Interviewer: The target is a SnoaL-like domain-containing protein from Peronosporaceae, with this sequence: MSEPNPSNLRDQEWFLRSAMSPDIVIGEQSGVDALIEQWRRYSTYFGNLNFQLKGMEEQPFGALVATASFSFTITETSLRHVFPHLLATSGAEHTGFGTEHTMLWTRLLGRRLDCRCSLRFQWDDSAGRVTQLDWKMDLLTTLLRVLGNLEDVNHLLEKALITPTNLIKDLPTKAE

The starting minibinder is: MRRRFRRLLRRLRSRRFVPSDRRDRIILALFLLVFLFGDGVDVDDFVEKYEEDFEAFIRKYFDV

A model of the two together, with the target as the first chain:
Amino acid sequence: MSEPNPSNLRDQEWFLRSAMSPDIVIGEQSGVDALIEQWRRYSTYFGNLNFQLKGMEEQPFGALVATASFSFTITETSLRHVFPHLLATSGAEHTGFGTEHTMLWTRLLGRRLDCRCSLRFQWDDSAGRVTQLDWKMDLLTTLLRVLGNLEDVNHLLEKALITPTNLIKDLPTKAE
Amino acid sequence: MRRRFRRLLRRLRSRRFVPSDRRDRIILALFLLVFLFGDGVDVDDFVEKYEEDFEAFIRKYFDV
């Protein structure tokens, strides 16, 4: 078989579209394109992703839950695209020269996070396709362990560009 | 294992792949995890755990 283009990407997209409902629900979003975009965001905005499967459990009505350890490194891209409010606060600190304390973003940059996560697959029995994929990531517990107090975790998460269903939001464009 | 998964994904391009039973769904989930997480995924213990289901899946949907 000849490979005149990036065939691995086409095979992956074909596989997803074969296995999943075209209107698959992923948190607040839907569609296979939304799933592909979310994975692209995670793999682009965080460093050295690792997903270690820990368990696979069948649930009622044909659902299946994969539990895993999901780890990644906070990079400059993570700060810019997921936690930009920490960088805006950094700009405001130019006016407060008494900052001998570590700013929140400097404590996070380069840090390895290891989160408990799960993926729940729900199937339509009639079509045999995945109709919903629930992605849960226990970011709160991990951040408490890393930052050591709830106040810092709240400051990090309150304006983070990540939804309660762990989807990465678009960057706001109004601040241009 | 990743090399084996990559080779199998290329063969799956037949477009006849519509997994319909429960055993196929477990194997499908393993494929989805490998696809989504690429080089950063470790599912080898689970491929071994479901070895017979994996082999049945391959015989059912792949040219081997």
């Amino acid at each position: 078989m000849s490979e005149p283009n990036p065939s691995n990407l086409r095979d992956q997209e074909w596989f997803l579209r074969s296995a999943m409902s075209p209107d698959i629900v992923i948190g607040e979003q839907s569609g296979v394109d939304a799933l592909i975009e979310q994975w692209r965001r995670y793999s682009t905005y965080f460093g050295n992703l690792n997903f270690q499967l820990k368990g696979m459990e069948e649930q009622p009505f044909g659902a299946l839950v994969a539990t895993a350890s999901f780890s990644f490194t906070i990079t400059e891209t993570s700060l810019r695209h997921v936690f930009p409010h920490l960088l805006a606060t950094s700009g405001a600190e130019h006016t407060g020269f008494g900052t001998e304390h570590t700013m929140l973003w400097t404590r996070l940059l380069g840090r390895r996070l290891d989160c408990r996560c799960s993926l729940r697959f729900q199937w339509d029995d009639s079509a045999g396709r995945v109709t919903q994929l629930d992605w849960k990531m226990d970011l709160l517990t991990t951040l408490l362990r890393v930052l050591g107090n709830l106040e810092d975790v709240n400051h990090l998460l309150e304006k983070a560009l990540i939804t309660p269903t762990n989807l990465i939001k678009d960057l706001p464009t109004k601040a241009e | 294992m990743r090399r084996r998964f990559r080779r199998l994904l290329r063969r799956l391009r037949s477009r006849r792949f519509v997994p319909s039973d429960r055993r196929d769904r477990i194997i499908l989930a393993l494929f989805l995890l490998v696809f989504l997480f690429g080089d950063g995924v470790d599912v080898d213990d689970f491929v071994e755990k479901y070895e017979e289901d994996f082999e049945a899946f391959i015989r059912k949907y792949f040219d081997v």

Designer: Every structure and outcome here is predicted, and none rests on a binding measurement.

Interviewer: The first variant changes binder arginine 13 to lysine and leucine 36 to isoleucine. The loop arginine forms a salt bridge with target Asp11, and the second-helix leucine packs against target Leu35 and Trp39. How would you describe the impact on binding?

Designer: Positive, the predictions say, so both carry forward. Lys13 has no lasting contact, while Ile36 keeps target Leu35 and a backbone hydrogen bond to Trp39. These contacts don't explain the gain, and neither mutation can take sole credit.

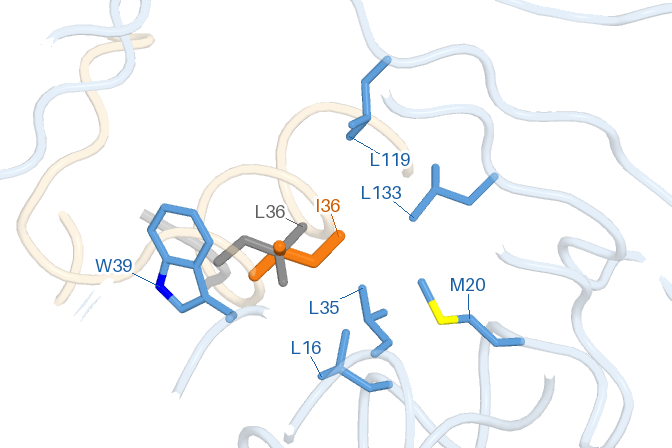
Leucine 36 to isoleucine near target Leu35 and Trp39, with the old side chain gray, the new one orange and target residues blue. These views use one predicted model apiece and draw its polar contacts as dashes; a bond that most other predictions lack is treated as absent in the text.

Interviewer: Next is leucine 32 to threonine, in the second helix, where leucine contacts target Phe15, Met20 and Phe121. Will it bind worse?

Designer: Yes, worse in the prediction. The binder shifts, and Thr32 meets target Gln12 and Leu16 instead. A small, polar side chain probably suits that hydrophobic patch poorly.

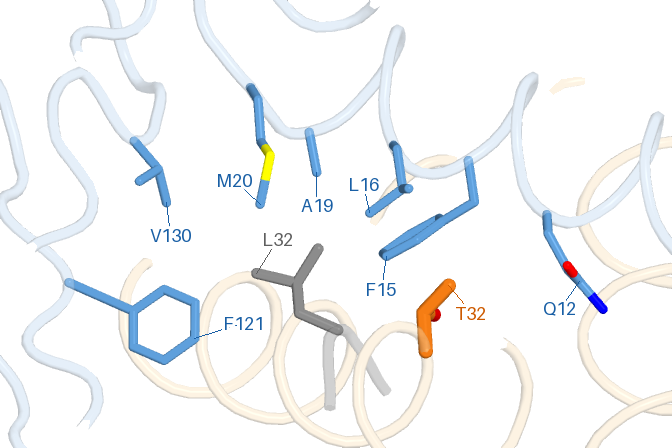
Leucine 32 to threonine near target Phe15, Met20 and Phe121.

Interviewer: Binder Phe37, in the same helix, sits among target Trp39, Phe51, Leu119 and Trp135. Does phenylalanine 37 to leucine strengthen binding?

Designer: No, predicted binding gets much weaker. Leu37 only grazes target Trp39 and Arg40. This largely aromatic pocket seems to need a ring to fill it.

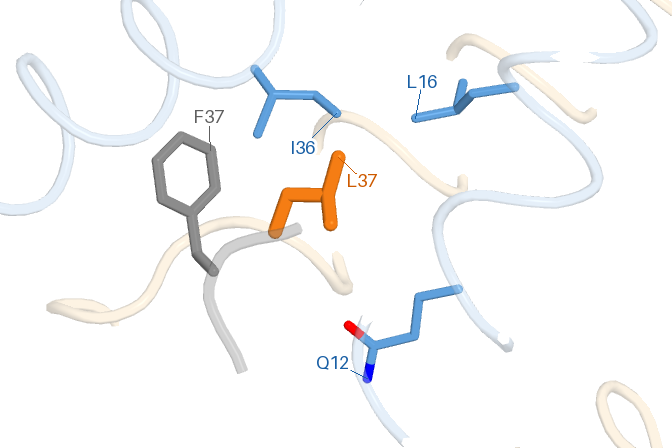
Phenylalanine 37 to leucine, with the old binder overlaid on the new pose, near target Gln12, Leu16 and Ile36.

Interviewer: Take lysine 13 to aspartate with arginine 25 to tyrosine. The lysine has no regular partner; the second-helix arginine lies against target Trp123 and pairs with Asp125. Is that neutral?

Designer: No, it's predicted to be detrimental. Asp13 finds no partner either. Tyr25 keeps target Trp123 but trades the salt bridge for a hydrogen bond. Lost charge attraction may contribute, though either mutation could be responsible.

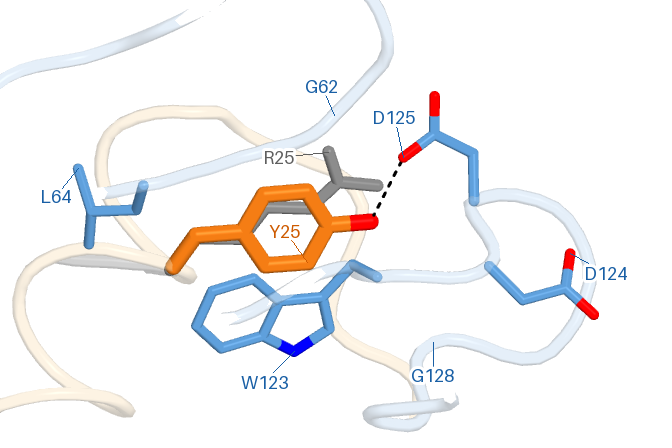
Arginine 25 to tyrosine near target Trp123 and Asp125.

Interviewer: Now lysine 13 to arginine comes with phenylalanine 17 to valine, replacing a loop ring that rests on target Phe15. Where does this variant land relative to the best design so far?

Designer: Above it in the predictions, so both are kept. Arg13 makes no stable contact, and Val17 just brushes target Gly128. The contacts offer no clear reason.

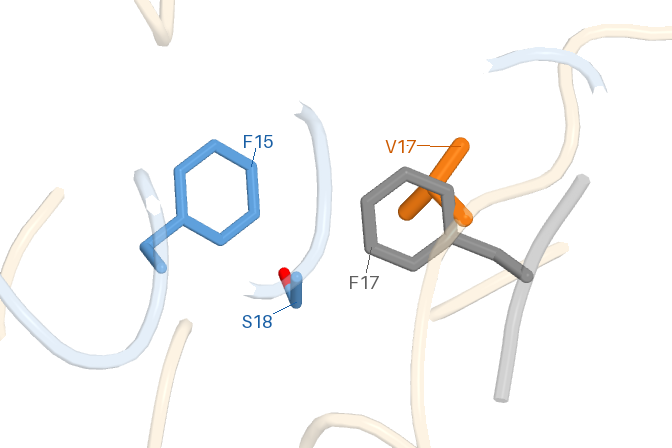
Phenylalanine 17 to valine near target Phe15 and Ser18.

Interviewer: Consider phenylalanine 31 to tyrosine with phenylalanine 46 to isoleucine. The first, in the second helix, touches target Phe15; the second, in the third helix, covers target Leu53, Lys54 and Gly55. What's the impact?

Designer: Strongly negative, by prediction. The binder moves, Tyr31 loses its contact, and Ile46 reaches only target Leu53. Both the added hydroxyl and the smaller side chain could spoil hydrophobic packing.

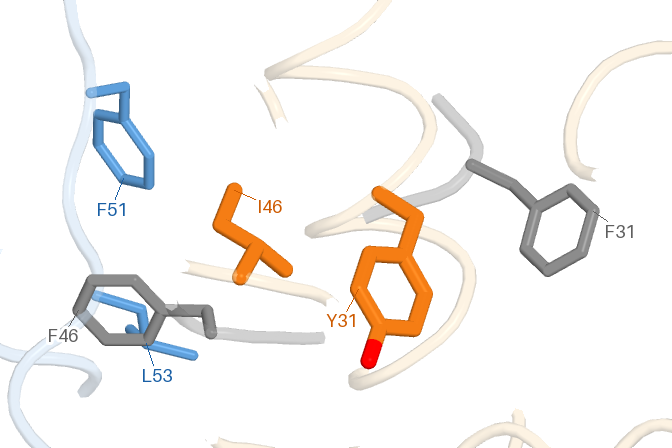
Phenylalanine 46 to isoleucine and phenylalanine 31 to tyrosine, with the old binder overlaid on the new pose, near target Phe51 and Leu53.

Interviewer: Binder Val34, in the second helix, hardly reaches target Gln12. Will the valine 34 to leucine variant bind worse?

Designer: Yes, far worse in the model. Leu34 merely skims target Pro6, while binder Phe37 loses target Trp135. The harm may be indirect, through how the helix sits.

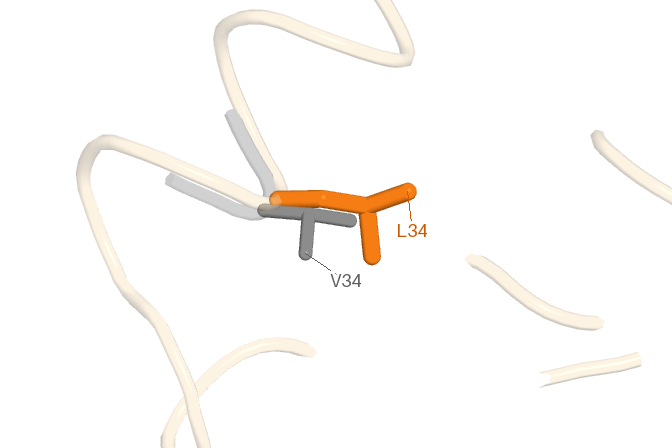
Valine 34 to leucine, with no target residue close enough to draw.

Interviewer: Two loop mutations follow: arginine 16 to glutamate and aspartate 42 to glutamine. The arginine contacts target Ser18 and the like-charged Arg129, and hydrogen-bonds to Ala127's backbone. The aspartate touches target Gln52 and pairs backbones with Phe51 and Leu53. Do they strengthen binding?

Designer: No, predicted binding weakens. Gln42 keeps the same contacts, and Glu16 gains a salt bridge with target Arg129 but loses the other partners. Those may matter more than matching charges, though the two mutations aren't separated.

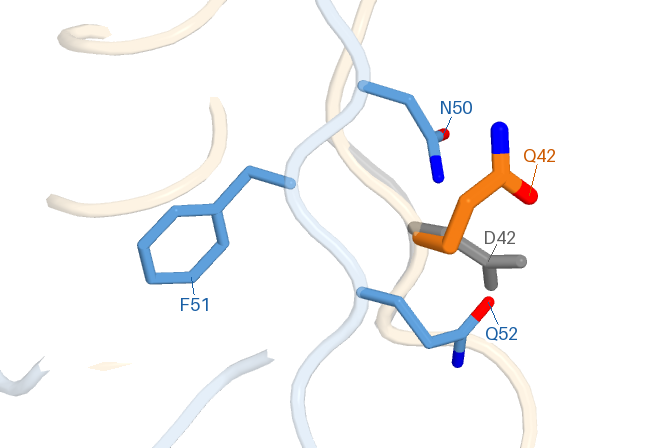
Aspartate 42 to glutamine near target Asn50, Phe51 and Gln52.

Interviewer: What about arginine 16 to phenylalanine, at that same position, with valine 41 to leucine, a loop residue against target Phe51? Is that neutral?

Designer: No, it's predicted to be very detrimental. Leu41 still touches target Phe51, while Phe16 turns to target Phe15 and Ala19. A phenyl ring cannot replace arginine's hydrogen bond, which may explain part of the loss.

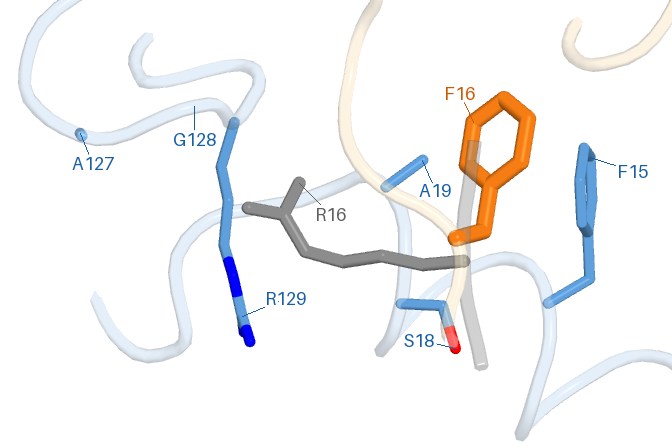
Arginine 16 to phenylalanine near target Phe15, Ala19 and Arg129.

Interviewer: Then comes arginine 16 to glycine, with valine 17 to phenylalanine, where valine grazes target Gly128. Where does that land?

Designer: Below the best design so far, as computed. Gly16 holds no contact, and Phe17 settles against target Phe15 and Ala19. That packing apparently doesn't make up for the missing arginine.

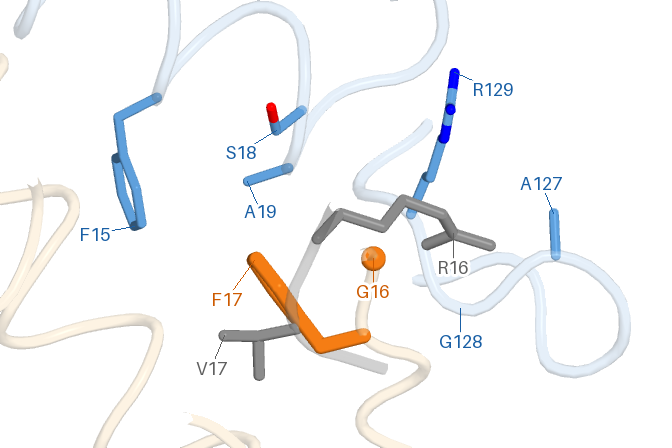
Arginine 16 to glycine and valine 17 to phenylalanine near target Phe15, Ala19 and Arg129.

Interviewer: How does phenylalanine 31 to histidine, replacing the ring against target Phe15, affect binding?

Designer: Very negatively, according to the prediction. His31 loses that contact and the binder shifts, as in the tyrosine variant. The position seems to favor a fully nonpolar ring.

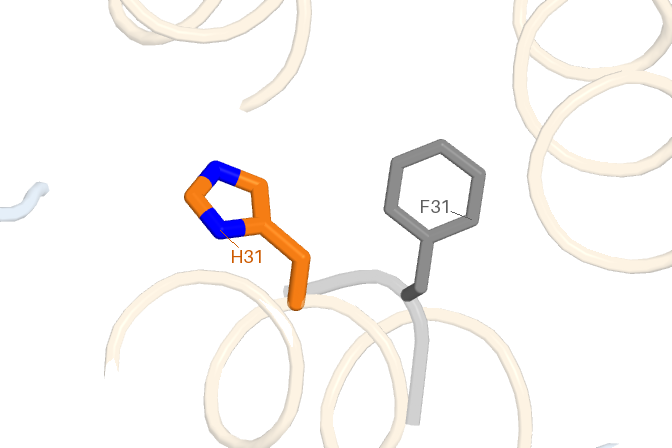
Phenylalanine 31 to histidine, with the old binder overlaid on the new pose and no target residue close enough to draw.

Interviewer: Binder Asp39, in the loop after the second helix, has no consistent target contact. Will aspartate 39 to tyrosine bind worse?

Designer: Yes, it's predicted to be much worse. Tyr39 finds no partner either, so direct contacts don't explain it. Perhaps aspartate helps shape the turn.

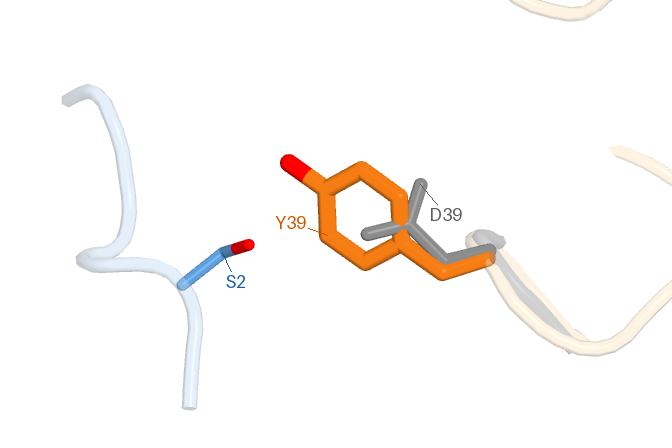
Aspartate 39 to tyrosine near target Ser2.

Interviewer: Phenylalanine 37 to tryptophan and valine 41 to tyrosine enlarge the residue in the aromatic pocket and its neighbor on target Phe51. Does that strengthen binding?

Designer: No, expected binding falls sharply, and the binder can't be placed reliably. Crowding is plausible, but there are no trustworthy contacts to show it.

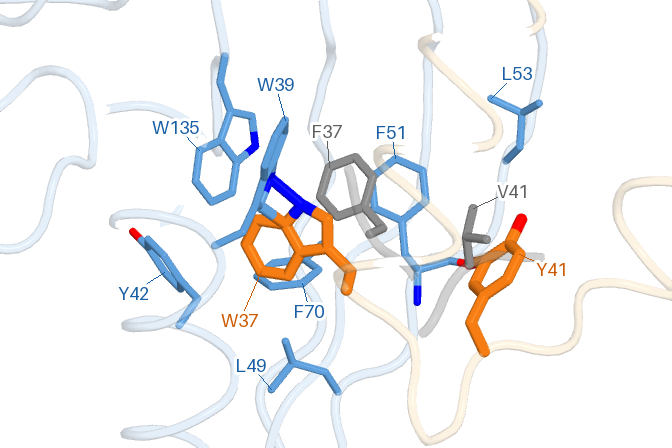
Phenylalanine 37 to tryptophan and valine 41 to tyrosine near target Trp39, Phe51 and Trp135.

Interviewer: Arginine 16 to glycine now joins leucine 32 to threonine, replacing the partners of target Ala127 and Met20, respectively. Is the combination neutral?

Designer: No, the predicted loss is large. The binder is displaced, Gly16 scarcely touches target Trp14, and Thr32 again moves to target Gln12 and Leu16. Two anchors are probably lost together.

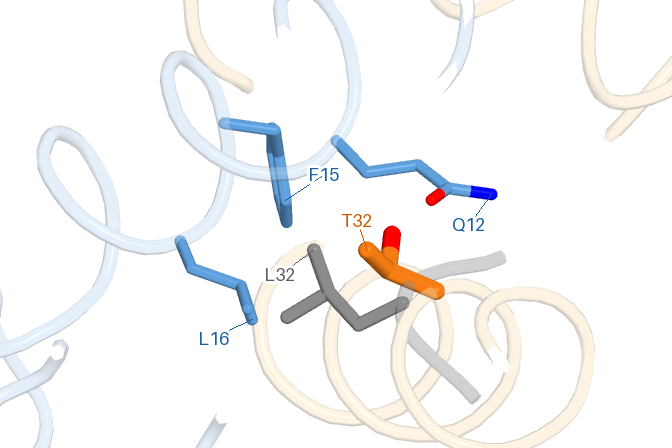
Leucine 32 to threonine, with the old binder overlaid on the new pose, near target Gln12, Phe15 and Leu16.

Interviewer: In the second helix, take leucine 28 to threonine and leucine 33 to glycine. The first contacts target Phe15 and Trp123, the second target Phe51, Leu53 and Phe121. Where does this land?

Designer: Far below the best design so far, with no dependable binding arrangement predicted. Both remove hydrophobic bulk, and glycine may also loosen the helix.

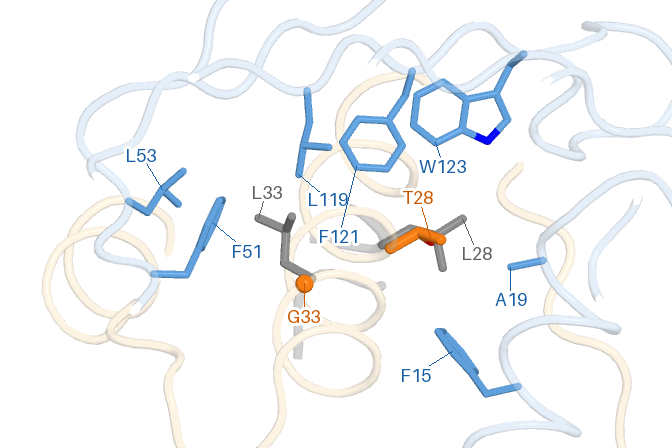
Leucine 33 to glycine and leucine 28 to threonine near target Phe15, Phe51, Phe121 and Trp123.

Interviewer: Binder Arg22, early in that helix, forms a salt bridge with target Glu58. What's the impact of arginine 22 to glutamate?

Designer: Positive in the predictions, and it carries forward. Glu22 stays against target Glu58 despite their like charges, so that contact doesn't explain the gain. Binder Phe46 picks up target Met56 as binder Ala29 loses it. Glutamate may also suit the start of a helix, especially near other arginines.

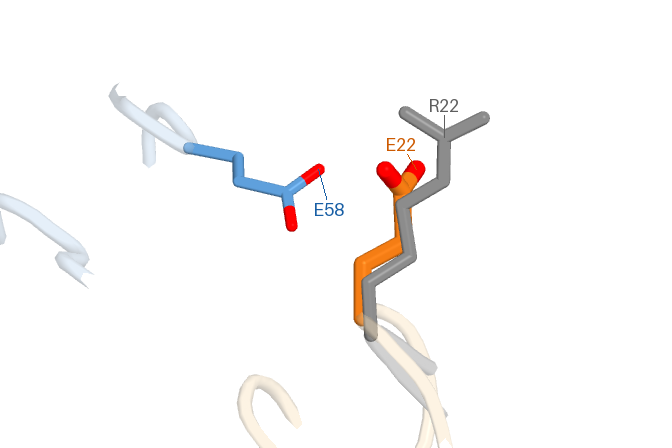
Arginine 22 to glutamate beside target Glu58.

Interviewer: Binder Ile36 now contacts target Leu16 and Leu35, with its backbone bond to Trp39. Will isoleucine 36 to phenylalanine bind worse?

Designer: Yes, worse as modelled. Phe36 keeps those contacts and adds target Leu133, but binder Phe37 loses target Trp39 and Leu119. The bigger side chain probably unseats its neighbor.

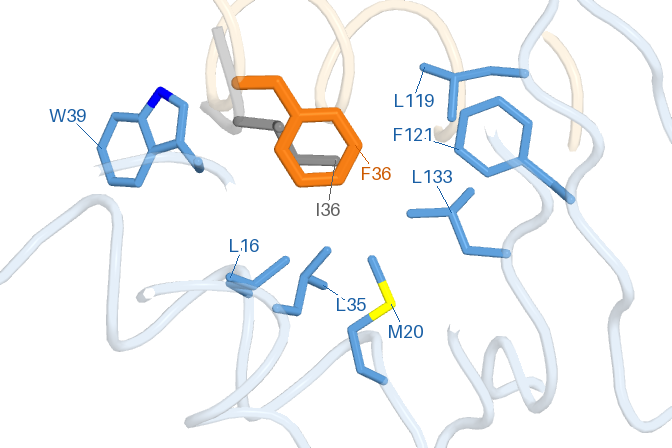
Isoleucine 36 to phenylalanine near target Leu16, Leu35 and Leu133.

Interviewer: Valine 18 to methionine changes a loop residue skimming target Ala127 and Gly128, and glutamate 22 to arginine changes the one beside target Glu58. Do they strengthen binding?

Designer: No, computed binding weakens. The salt bridge returns and Met18 packs against target Ala127, but binder Arg16 loses its hydrogen bond there. This fits the earlier preference for Glu22, though methionine may contribute.

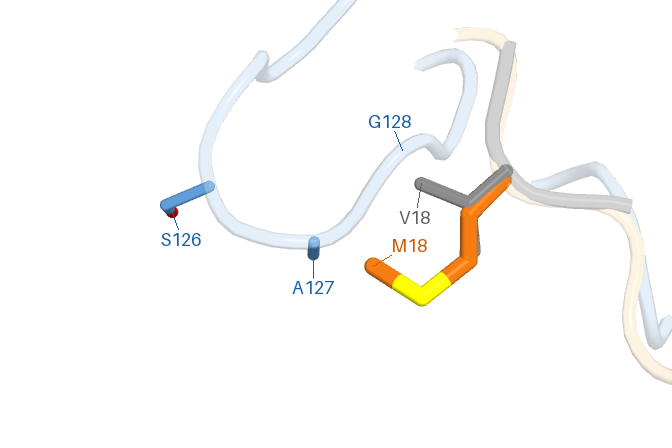
Valine 18 to methionine near target Ser126, Ala127 and Gly128.

Interviewer: Valine 34 to leucine is paired with phenylalanine 37 to leucine. The valine has no firm contact, and the ring occupies the aromatic pocket. Is that neutral?

Designer: No, it's predicted to be highly detrimental, as each was alone. Leu34 gains no partner, and Leu37 reaches target Trp39 and Phe51 but not Leu119 or Trp135, probably leaving the pocket underfilled.

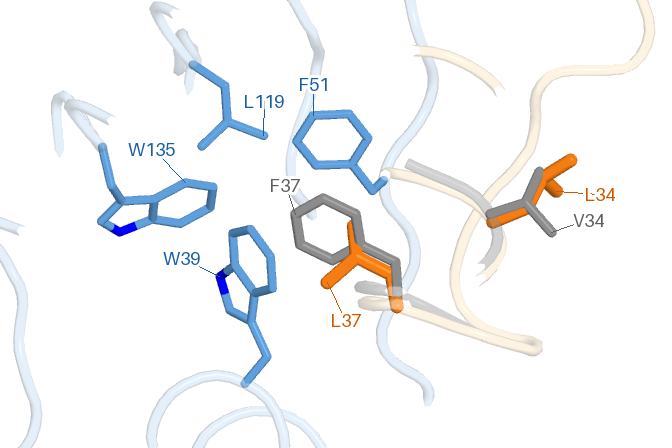
Phenylalanine 37 to leucine and valine 34 to leucine near target Trp39, Phe51, Leu119 and Trp135.

Interviewer: Which design is best overall?

Designer: The one carrying phenylalanine 17 to valine, arginine 22 to glutamate and leucine 36 to isoleucine. Its interface is modelled with confidence, and it's predicted to bind far better than the start: MRRRFRRLLRRLRSRRVVPSDERDRIILALFLLVFIFGDGVDVDDFVEKYEEDFEAFIRKYFDV

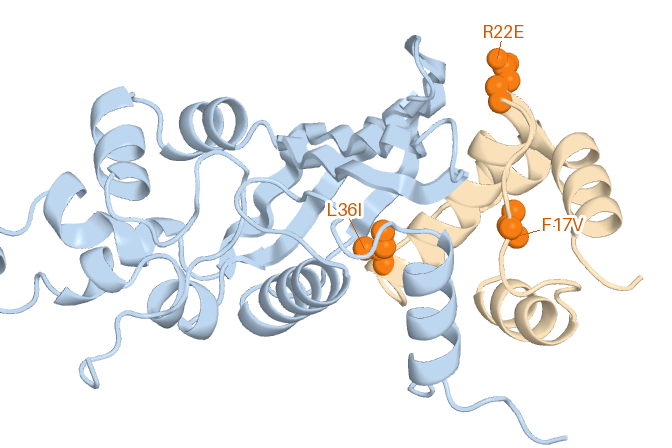
The final complex, with the target pale blue, the binder pale orange and side chains that differ from the start as orange spheres.

Interviewer: What does this target want from a binder?

Designer: The predictions favor a helix with a hydrophobic face: binder Leu28, Phe31 and Leu32 around target Phe15, Leu33 against target Phe51 and Phe121, and Phe37 in the aromatic pocket, with the moderately sized Ile36 beside it. Binder Gly40 and Asp42 pair backbones with the target strand at Phe51 and Leu53, and binder Phe46 covers the stretch that follows. At the edges, they favor binder Arg16, which hydrogen-bonds to target Ala127, and Glu22.

They disfavor smaller or more polar residues on the hydrophobic face, extra bulk around the pocket, and assuming that binder Val34 or Asp39 can change freely because it lacks contacts. Here, an added salt bridge is no guarantee of better predicted binding.